# Side-chain recognition between a minibinder and a DMP19 domain protein

The target is the DNA mimic protein DMP19 C-terminal domain-containing protein from Oscillospiraceae.

Target sequence: MKWFDGSELDVKQFTGESLCEKLSLEMWDSDSEQRAEFPDFIQSAMCIIDFDTITSMEGFSTPFFGEYTPEYYAQIIAAFRVIGDAQDADILAEALRLDAQYQEMSDSAADDAESDRLSDELSEKLSELETGLYLNTDADMWAMLYRWLDENLQKL

Starting binder sequence: SMGLTEAELEHMPDEVREEYLETKAQIEAAEAEGSSGENRKAIKALKKRLRETPQDNGLPLYLLRKAQ

A model of the two together, with the target as the first chain:
């Protein structure tokens, strides 16, 4: 498999966990075009690692959503679904819907005070959704990801 | 909660940890000032810096958590 540095890498020697470790070290200098050239199952792992990092370090609120495009957010949702994590995927889908709704309202805002109030409202709703994410529950998202990656690595 | 734990912070060089903690203090101070469009933009920039500081120093969150 062609890796980030253009070298050939035999990924079948990794487990799902050790593949996540390697990706977590090496993915950050890549752009969306480089990431899109990887097999879909590796792209899904990168989406989840990226989401975990941004959400843990920056929080789930409005500043976080300004970091992703709606298309990339949808890719993250699909990554959670494909590994079998429907609960986190559903929470993220509702968050994406709310973000779009509040963007439309913000586009029609009469002044900065209304825009600020809308941002506060969105942040409150996102904080409520955040309580159900794997980051804040006993769900073992990492076990789901590692198992799904192990299965995909065996199929190569 | 947002950010790194004390255990995770102990695994980084002093200069990186000091920069991280300074940035986090700036975020907390800005959040205490309330919600305005300019203040939210400043907080967003500081949160990005908070995330990128350990990442740019070879200490992505995934690895810091595994060191526990």
């Amino acid at each position: 498999m062609k890796w980030f540095d253009g070298s050939e890498l035999d990924v079948k020697q990794f487990t799902g966990e050790s593949l996540c470790e390697k990706l977590s070290l090496e993915m950050w200098d890549s752009d969306s075009e480089q990431r899109a050239e990887f097999p879909d199952f590796i792209q899904s792992a990168m989406c989840i690692i990226d989401f975990d990092t941004i959400t843990s370090m920056e929080g789930f609120s409005t500043p976080f959503f300004g970091e992703y495009t709606p298309e990339y957010y949808a890719q993250i949702i699909a990554a959670f679904r494909v590994i079998g994590d429907a609960q986190d995927a559903d929470i993220l889908a509702e968050a994406l819907r709310l973000d779009a709704q509040y963007q439309e309202m913000s586009d029609s805002a009469a002044d900065d005070a209304e825009s600020d109030r809308l941002s506060d409202e969105l942040s409150e709703k996102l904080s409520e959704l955040e309580t159900g994410l794997y980051l804040n529950t006993d769900a073992d998202m990492w076990a789901m990801l590692y198992r799904w990656l192990d299965e995909n690595l065996q199929k190569l | 909660s947002m950010g790194l734990t004390e255990a995770e912070l102990e695994h980084m060089p002093d200069e990186v940890r000091e920069e991280y903690l300074e940035t986090k203090a700036q975020i907390e101070a800005a959040e205490a000032e309330g919600s305005s469009g300019e203040n939210r933009k400043a907080i967003k920039a500081l949160k990005k810096r908070l995330r990128e500081t350990p990442q740019d120093n070879g200490l992505p969150l995934y690895l810091l958590r595994k060191a526990q």

All structures and binding effects described here are predicted by computation, and none has been measured in a laboratory.

## Binder arginines and target aspartates

The first variant changes the binder from R to K at position 40, in helix 3, and from R to A at position 65, in helix 4. It is predicted to destabilize the complex greatly. In the starting binder, R40 forms salt bridges with target D116 and D120, while R65 pairs with target D52 and hydrogen bonds to S56. Lysine keeps the charge without the broad guanidinium group, and alanine gives up both. The variant cannot be placed reliably on the target, so its contacts are unknown. The starting design remains the running best.

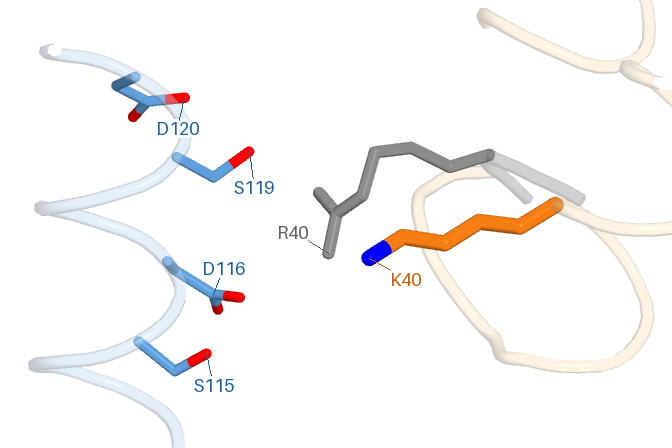
R to K at position 40 near target S115, D116, S119 and D120, with the old side chain gray, the new one orange and target residues blue. These views use one predicted model apiece and draw its polar contacts as dashes; only those that persist from model to model count as bonds in the text.

Combining L to F at position 4, in the N-terminal loop, with R to K at position 40 gives a large predicted loss. F4 rests against target M57 as leucine did, but K40 holds none of the arginine's contacts, and binder K47 loses its hydrogen bond to the backbone of target E58. Lysine may be too short to engage the aspartates, although a cost from F4 cannot be excluded.

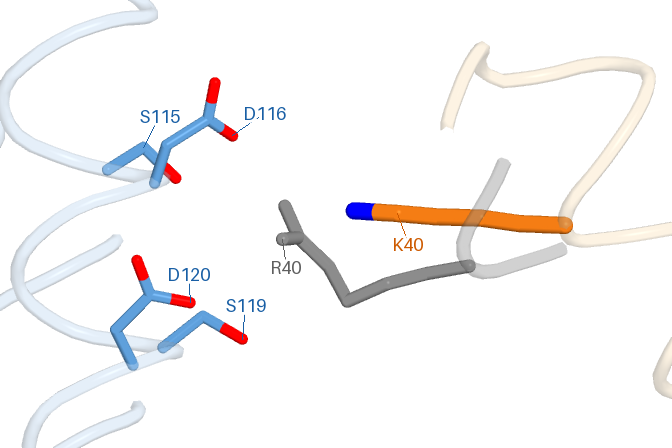
R to K at position 40, shown with target S115, D116, S119 and D120.

## Helix 4 beside target C20 and W142

With Y to I at position 62, in helix 4, the modelled interface improves. The tyrosine lay against target C20, E21, S24 and W142, hydrogen bonding to Y146 and the backbone of E17. Isoleucine gives up those bonds, stays against C20, S24 and W142, and reaches target I49. Elsewhere, binder K66 gains a salt bridge with target E21, while binder K48 and L61 let go of target E67 and T53, respectively. A compact, branched hydrocarbon seems to suit this partly nonpolar site better than a phenol ring. This variant becomes the running best.

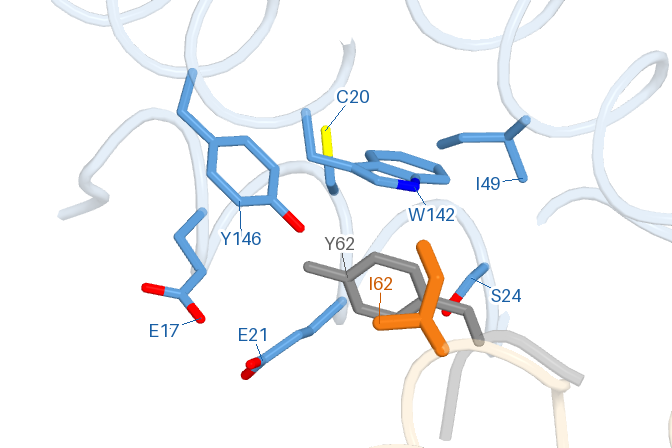
Y to I at position 62 among target E17, C20, E21, S24, I49, W142 and Y146.

## Helix 3 and the loop before it

S to K at position 35, in the loop preceding helix 3, leaves predicted stability about the same. The serine only grazes target D116, whereas lysine forms a salt bridge with target D120. An ion pair on a loop may barely repay the cost of shedding water and ordering a long side chain. The mutation is not kept.

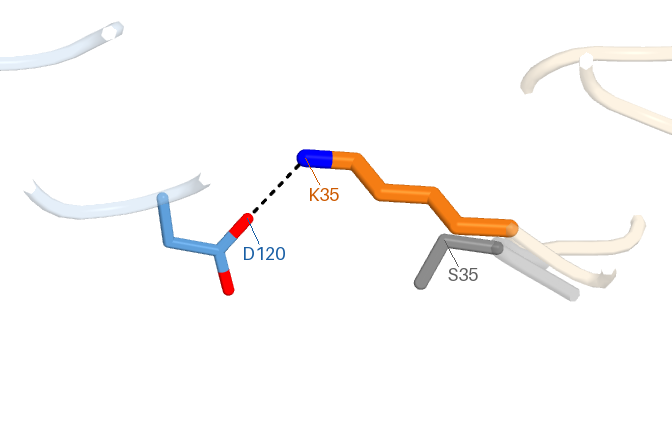
S to K at position 35, with target D120.

A large predicted loss follows from Q to F at position 55, near the end of helix 3. The glutamine lies against target W28. An aromatic ring might seem a natural partner for tryptophan, yet the variant finds no dependable binding arrangement. The rigid ring may fit poorly where a slimmer, flexible amide sits, though there are no new contacts to confirm this.

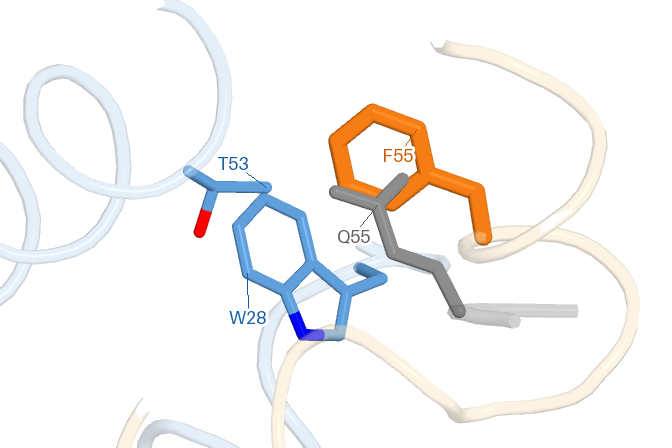
Q to F at position 55 beside target W28 and T53.

D to E at position 56, also in helix 3, makes no appreciable difference to the modelled interface. Neither acid keeps up a contact with the target, so an extra methylene presumably has little to act on. The running best retains D56.

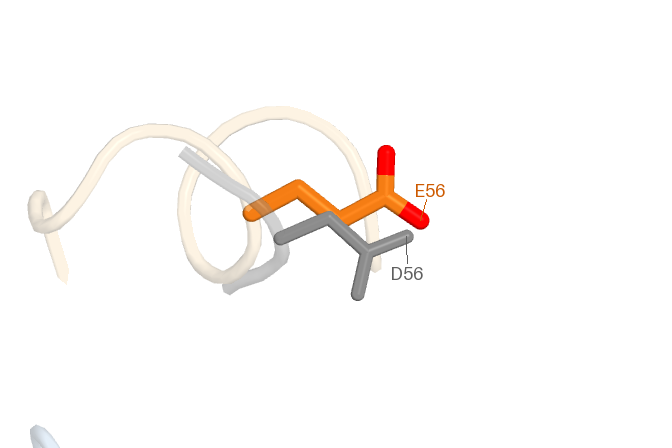
D to E at position 56, with no target residue near enough to draw.

Together, S to K at position 35 and K to F at position 44, in helix 3, are predicted to destabilize the complex. Here K35 merely brushes target D116, as serine did. Binder K44 donated a hydrogen bond to the backbone of target F65, and phenylalanine replaces it with nonpolar contact to the same residue. Because K35 alone was neutral, F44 is the likelier cause, which suggests that this site prefers a charged donor to a ring.

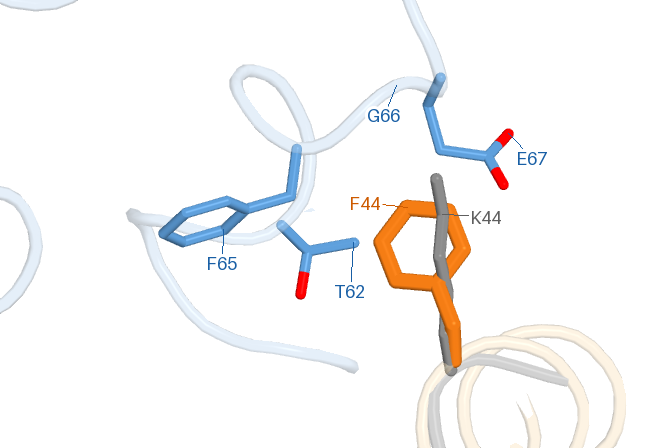
K to F at position 44, with target T62, F65, G66 and E67.

The next variant carries Y to L at position 20, in helix 2, and Q to R at position 55, and the modelled interface deteriorates. Binder Y20 had a marginal contact with target M57 that leucine lacks, while R55 lies against target W28 just as glutamine did. These small differences do not explain the loss, and neither mutation can be singled out.

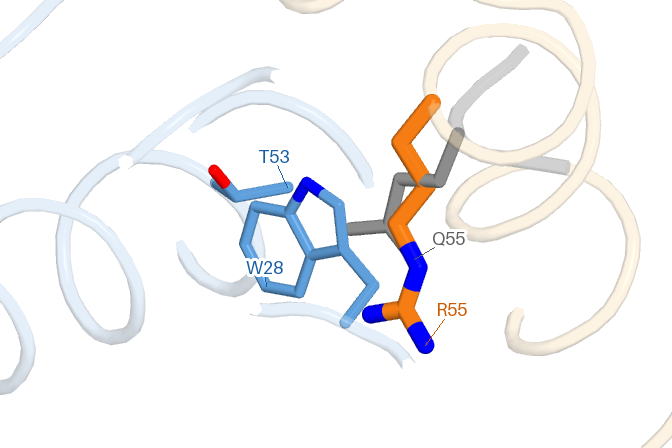
Q to R at position 55 next to target W28 and T53.

## The surface around target M57 and E58

M to P at position 2, in the N-terminal loop, together with K to E at position 47, in helix 3, is predicted to be roughly neutral. Methionine covered target M57 and E58, and proline shifts toward E58 and G59. Binder E47 still touches target E58 but brings a like charge close to it, and binder R40 loses its salt bridge with target D116. Either these changes cost little or the proline offsets them. Neither mutation is carried forward.

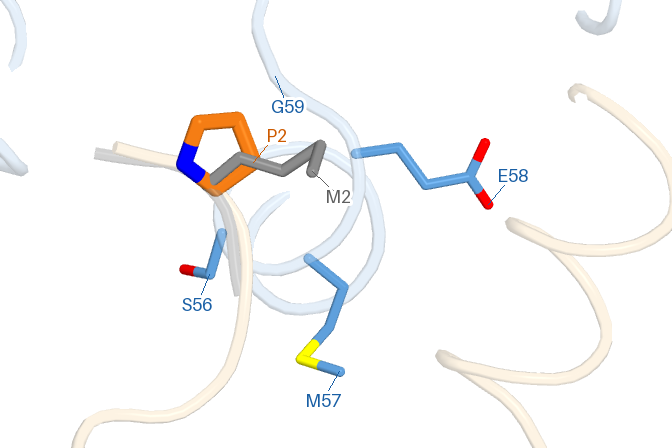
M to P at position 2, with target S56, M57, E58 and G59.

L to M at position 61, in helix 4, is predicted to destabilize the complex severely. Leucine touches target M57. Methionine touches both M57 and T53, and binder G3 gains a backbone hydrogen bond with target M57. The contacts therefore do not account for the result. One possibility is that branched leucine holds this part of the binder in shape better than flexible methionine does.

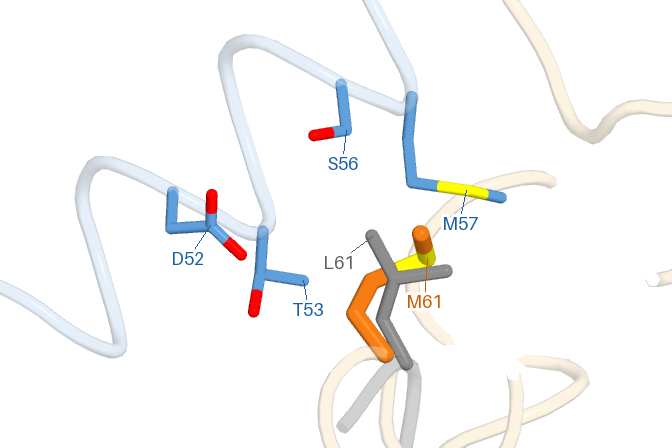
L to M at position 61 near target D52, T53, S56 and M57.

## The polar face of helix 3

When K to Y at position 44 accompanies Q to E at position 55, the modelled interface deteriorates sharply. Like phenylalanine, Y44 leans on target F65 in place of the lysine's hydrogen bond to its backbone. E55 stays against target W28, and the salt bridge from binder R40 to target D116 disappears. Both mutations make the binder more negative, which plausibly suits an acidic target poorly, but their effects cannot be separated.

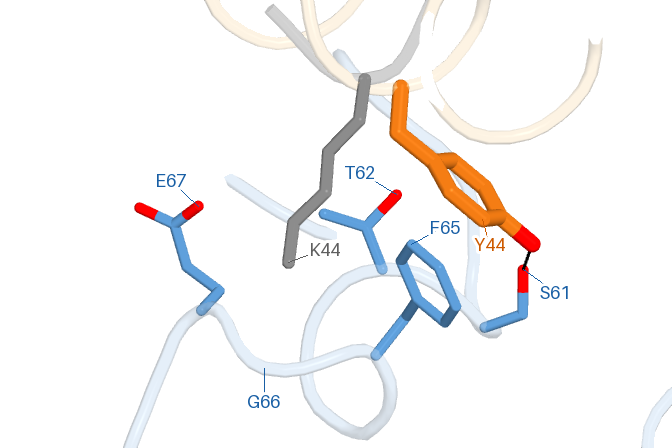
K to Y at position 44, with target S61, T62, F65, G66 and E67.

R to M at position 40 and L to K at position 50, both in helix 3, bring a predicted loss. Uncharged methionine cannot replace the arginine's salt bridge with target D116 and finds no lasting contact. Position 50 only skims target M57 with either side chain, and binder I62 parts from target C20. The result fits a preference for arginine at position 40, though K50 may share the cost.

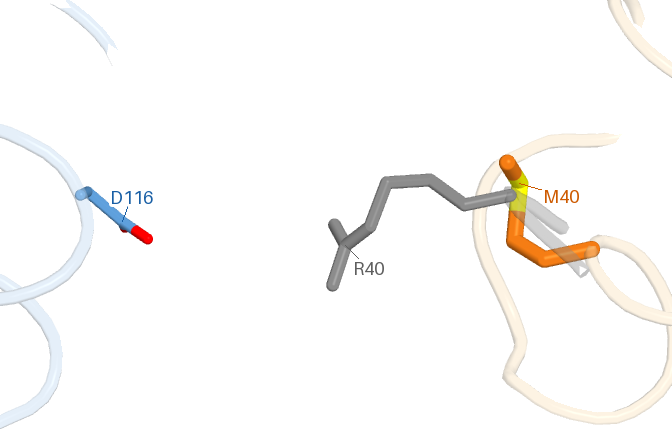
R to M at position 40, with target D116.

## The binder's N-terminal loop

M to F at position 2, made alongside D to E at position 56, is predicted to stabilize the complex. F2 lies on target M57 and E58, the same partners methionine had, and E56 again has no persistent contact. Since E56 alone changed little, the gain probably comes from phenylalanine, whose flat ring may cover this patch more snugly. Both mutations join I62 in the new running best.

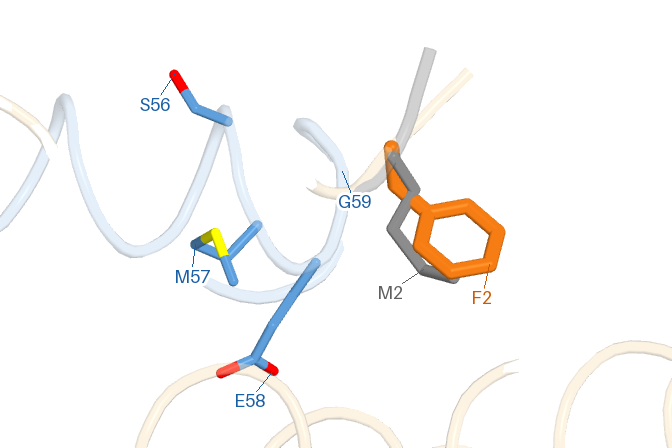
M to F at position 2 beside target S56, M57, E58 and G59.

## Charged patches and the loops near them

Pairing G to R at position 37, early in helix 3, with R to E at position 65 produces a large predicted loss. Where glycine scarcely met target D116, R37 forms a salt bridge with target D112 and a hydrogen bond to S115. E65, however, abandons the arginine's bonds to target D52 and S56 and sets a negative charge beside D52. Binder I62 also loses touch with target C20 and E21, while binder K66 settles against E21. The charge reversal probably outweighs anything R37 adds, although neither is tested alone.

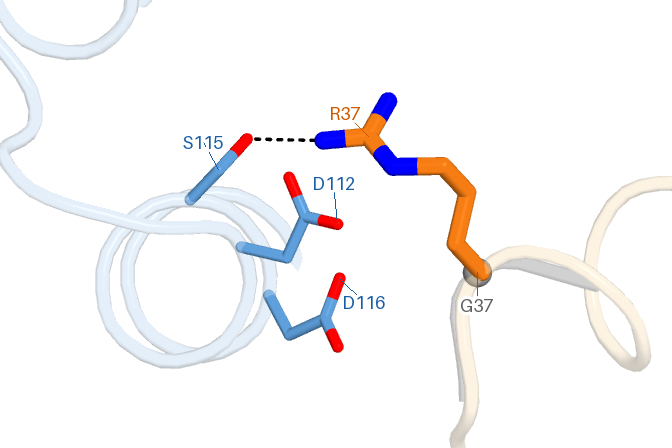
G to R at position 37, with target D112, S115 and D116.

With K to A at position 44 and P to L at position 60, in the loop before helix 4, the modelled interface deteriorates greatly. In the running best, K44 pairs with target E67 and P60 sits on target S24 and L25. Alanine has no steady partner, leucine lies on target T53 and M57 instead, and the binder shifts. Binder G37 and R40 gain hydrogen bonds to target D116 and S119, respectively, but binder I62 leaves target C20, E21 and W142. The rigid proline may help position helix 4, though the lost lysine could also matter.

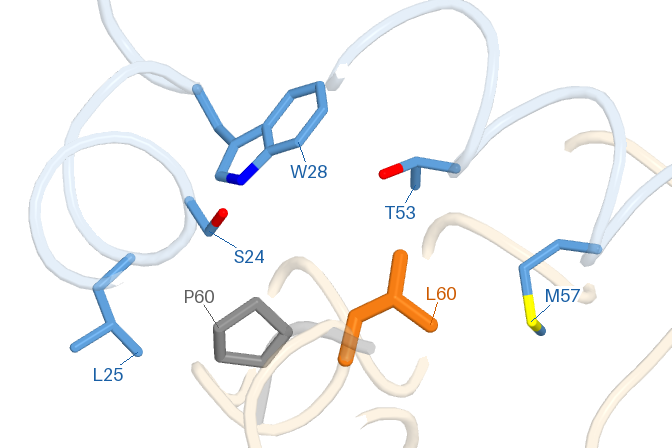
P to L at position 60 among target S24, L25, W28, T53 and M57.

G to I at position 3, in the N-terminal loop, and K to F at position 66, in helix 4, are together predicted to destabilize the complex strongly. G3 shares a backbone hydrogen bond with target S56, and K66 forms salt bridges with target E17 and E21. No trustworthy placement emerges for the variant. Isoleucine may disallow a backbone shape open to glycine, and phenylalanine cannot pair with acids, so either could be responsible.

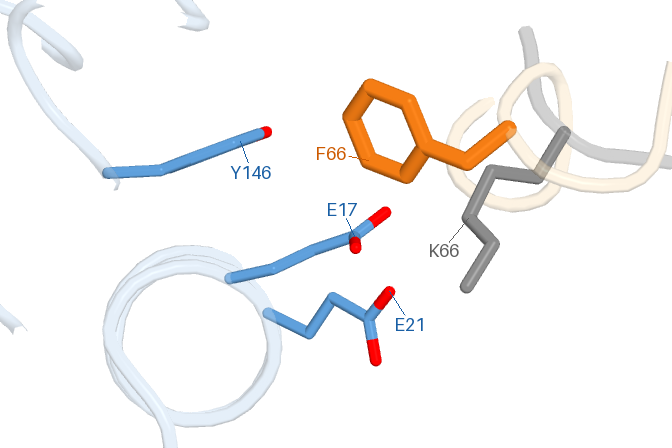
K to F at position 66 near target E17, E21 and Y146, with the variant overlaid on the earlier design's pose.

## The whole interface

The best design overall carries M to F at position 2, D to E at position 56 and Y to I at position 62. It shows a large predicted gain over the starting binder, and its interface is modelled with confidence.

Final binder sequence: SFGLTEAELEHMPDEVREEYLETKAQIEAAEAEGSSGENRKAIKALKKRLRETPQENGLPLILLRKAQ

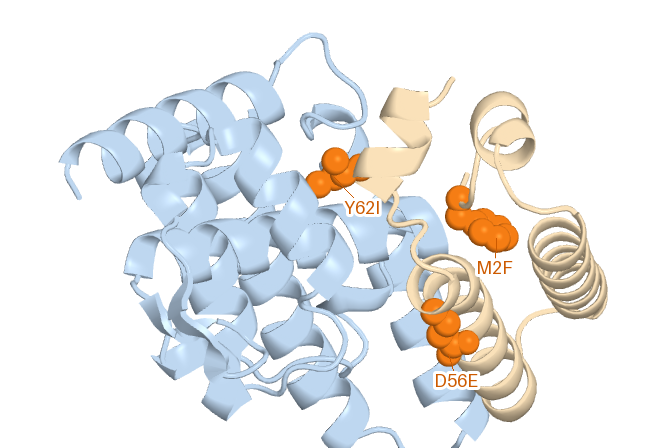
The final complex, with the target pale blue, the binder pale orange and side chains that differ from the start as orange spheres.

The predictions favor well-fitted nonpolar contacts on two patches. At target M57, binder F2 and L4 provide cover, with a ring apparently preferred at position 2, while G3 bonds to the neighboring S56 backbone and position 61 does better with leucine than methionine. Around target C20, L25 and W142, binder P60, I62 and L63 supply the packing, and position 62 favors isoleucine over tyrosine.

Around these patches, the predictions favor positive side chains facing the target's acids: binder R40 for D116 and D120, K44 for E67, R51 for E58, R65 for D52, and K66 for E17 and E21. This evidence is less direct, since R51 is never mutated and the others change only in paired mutations. Beside target W28, binder position 55 fares best as glutamine.

The models argue against aromatic rings at binder positions 44 and 55, an acid at 65, and replacing R40. They also give little reason to add contacts for their own sake: a new salt bridge from position 35 brings no predicted benefit, and the extra packing of methionine at position 61 comes with a large predicted loss.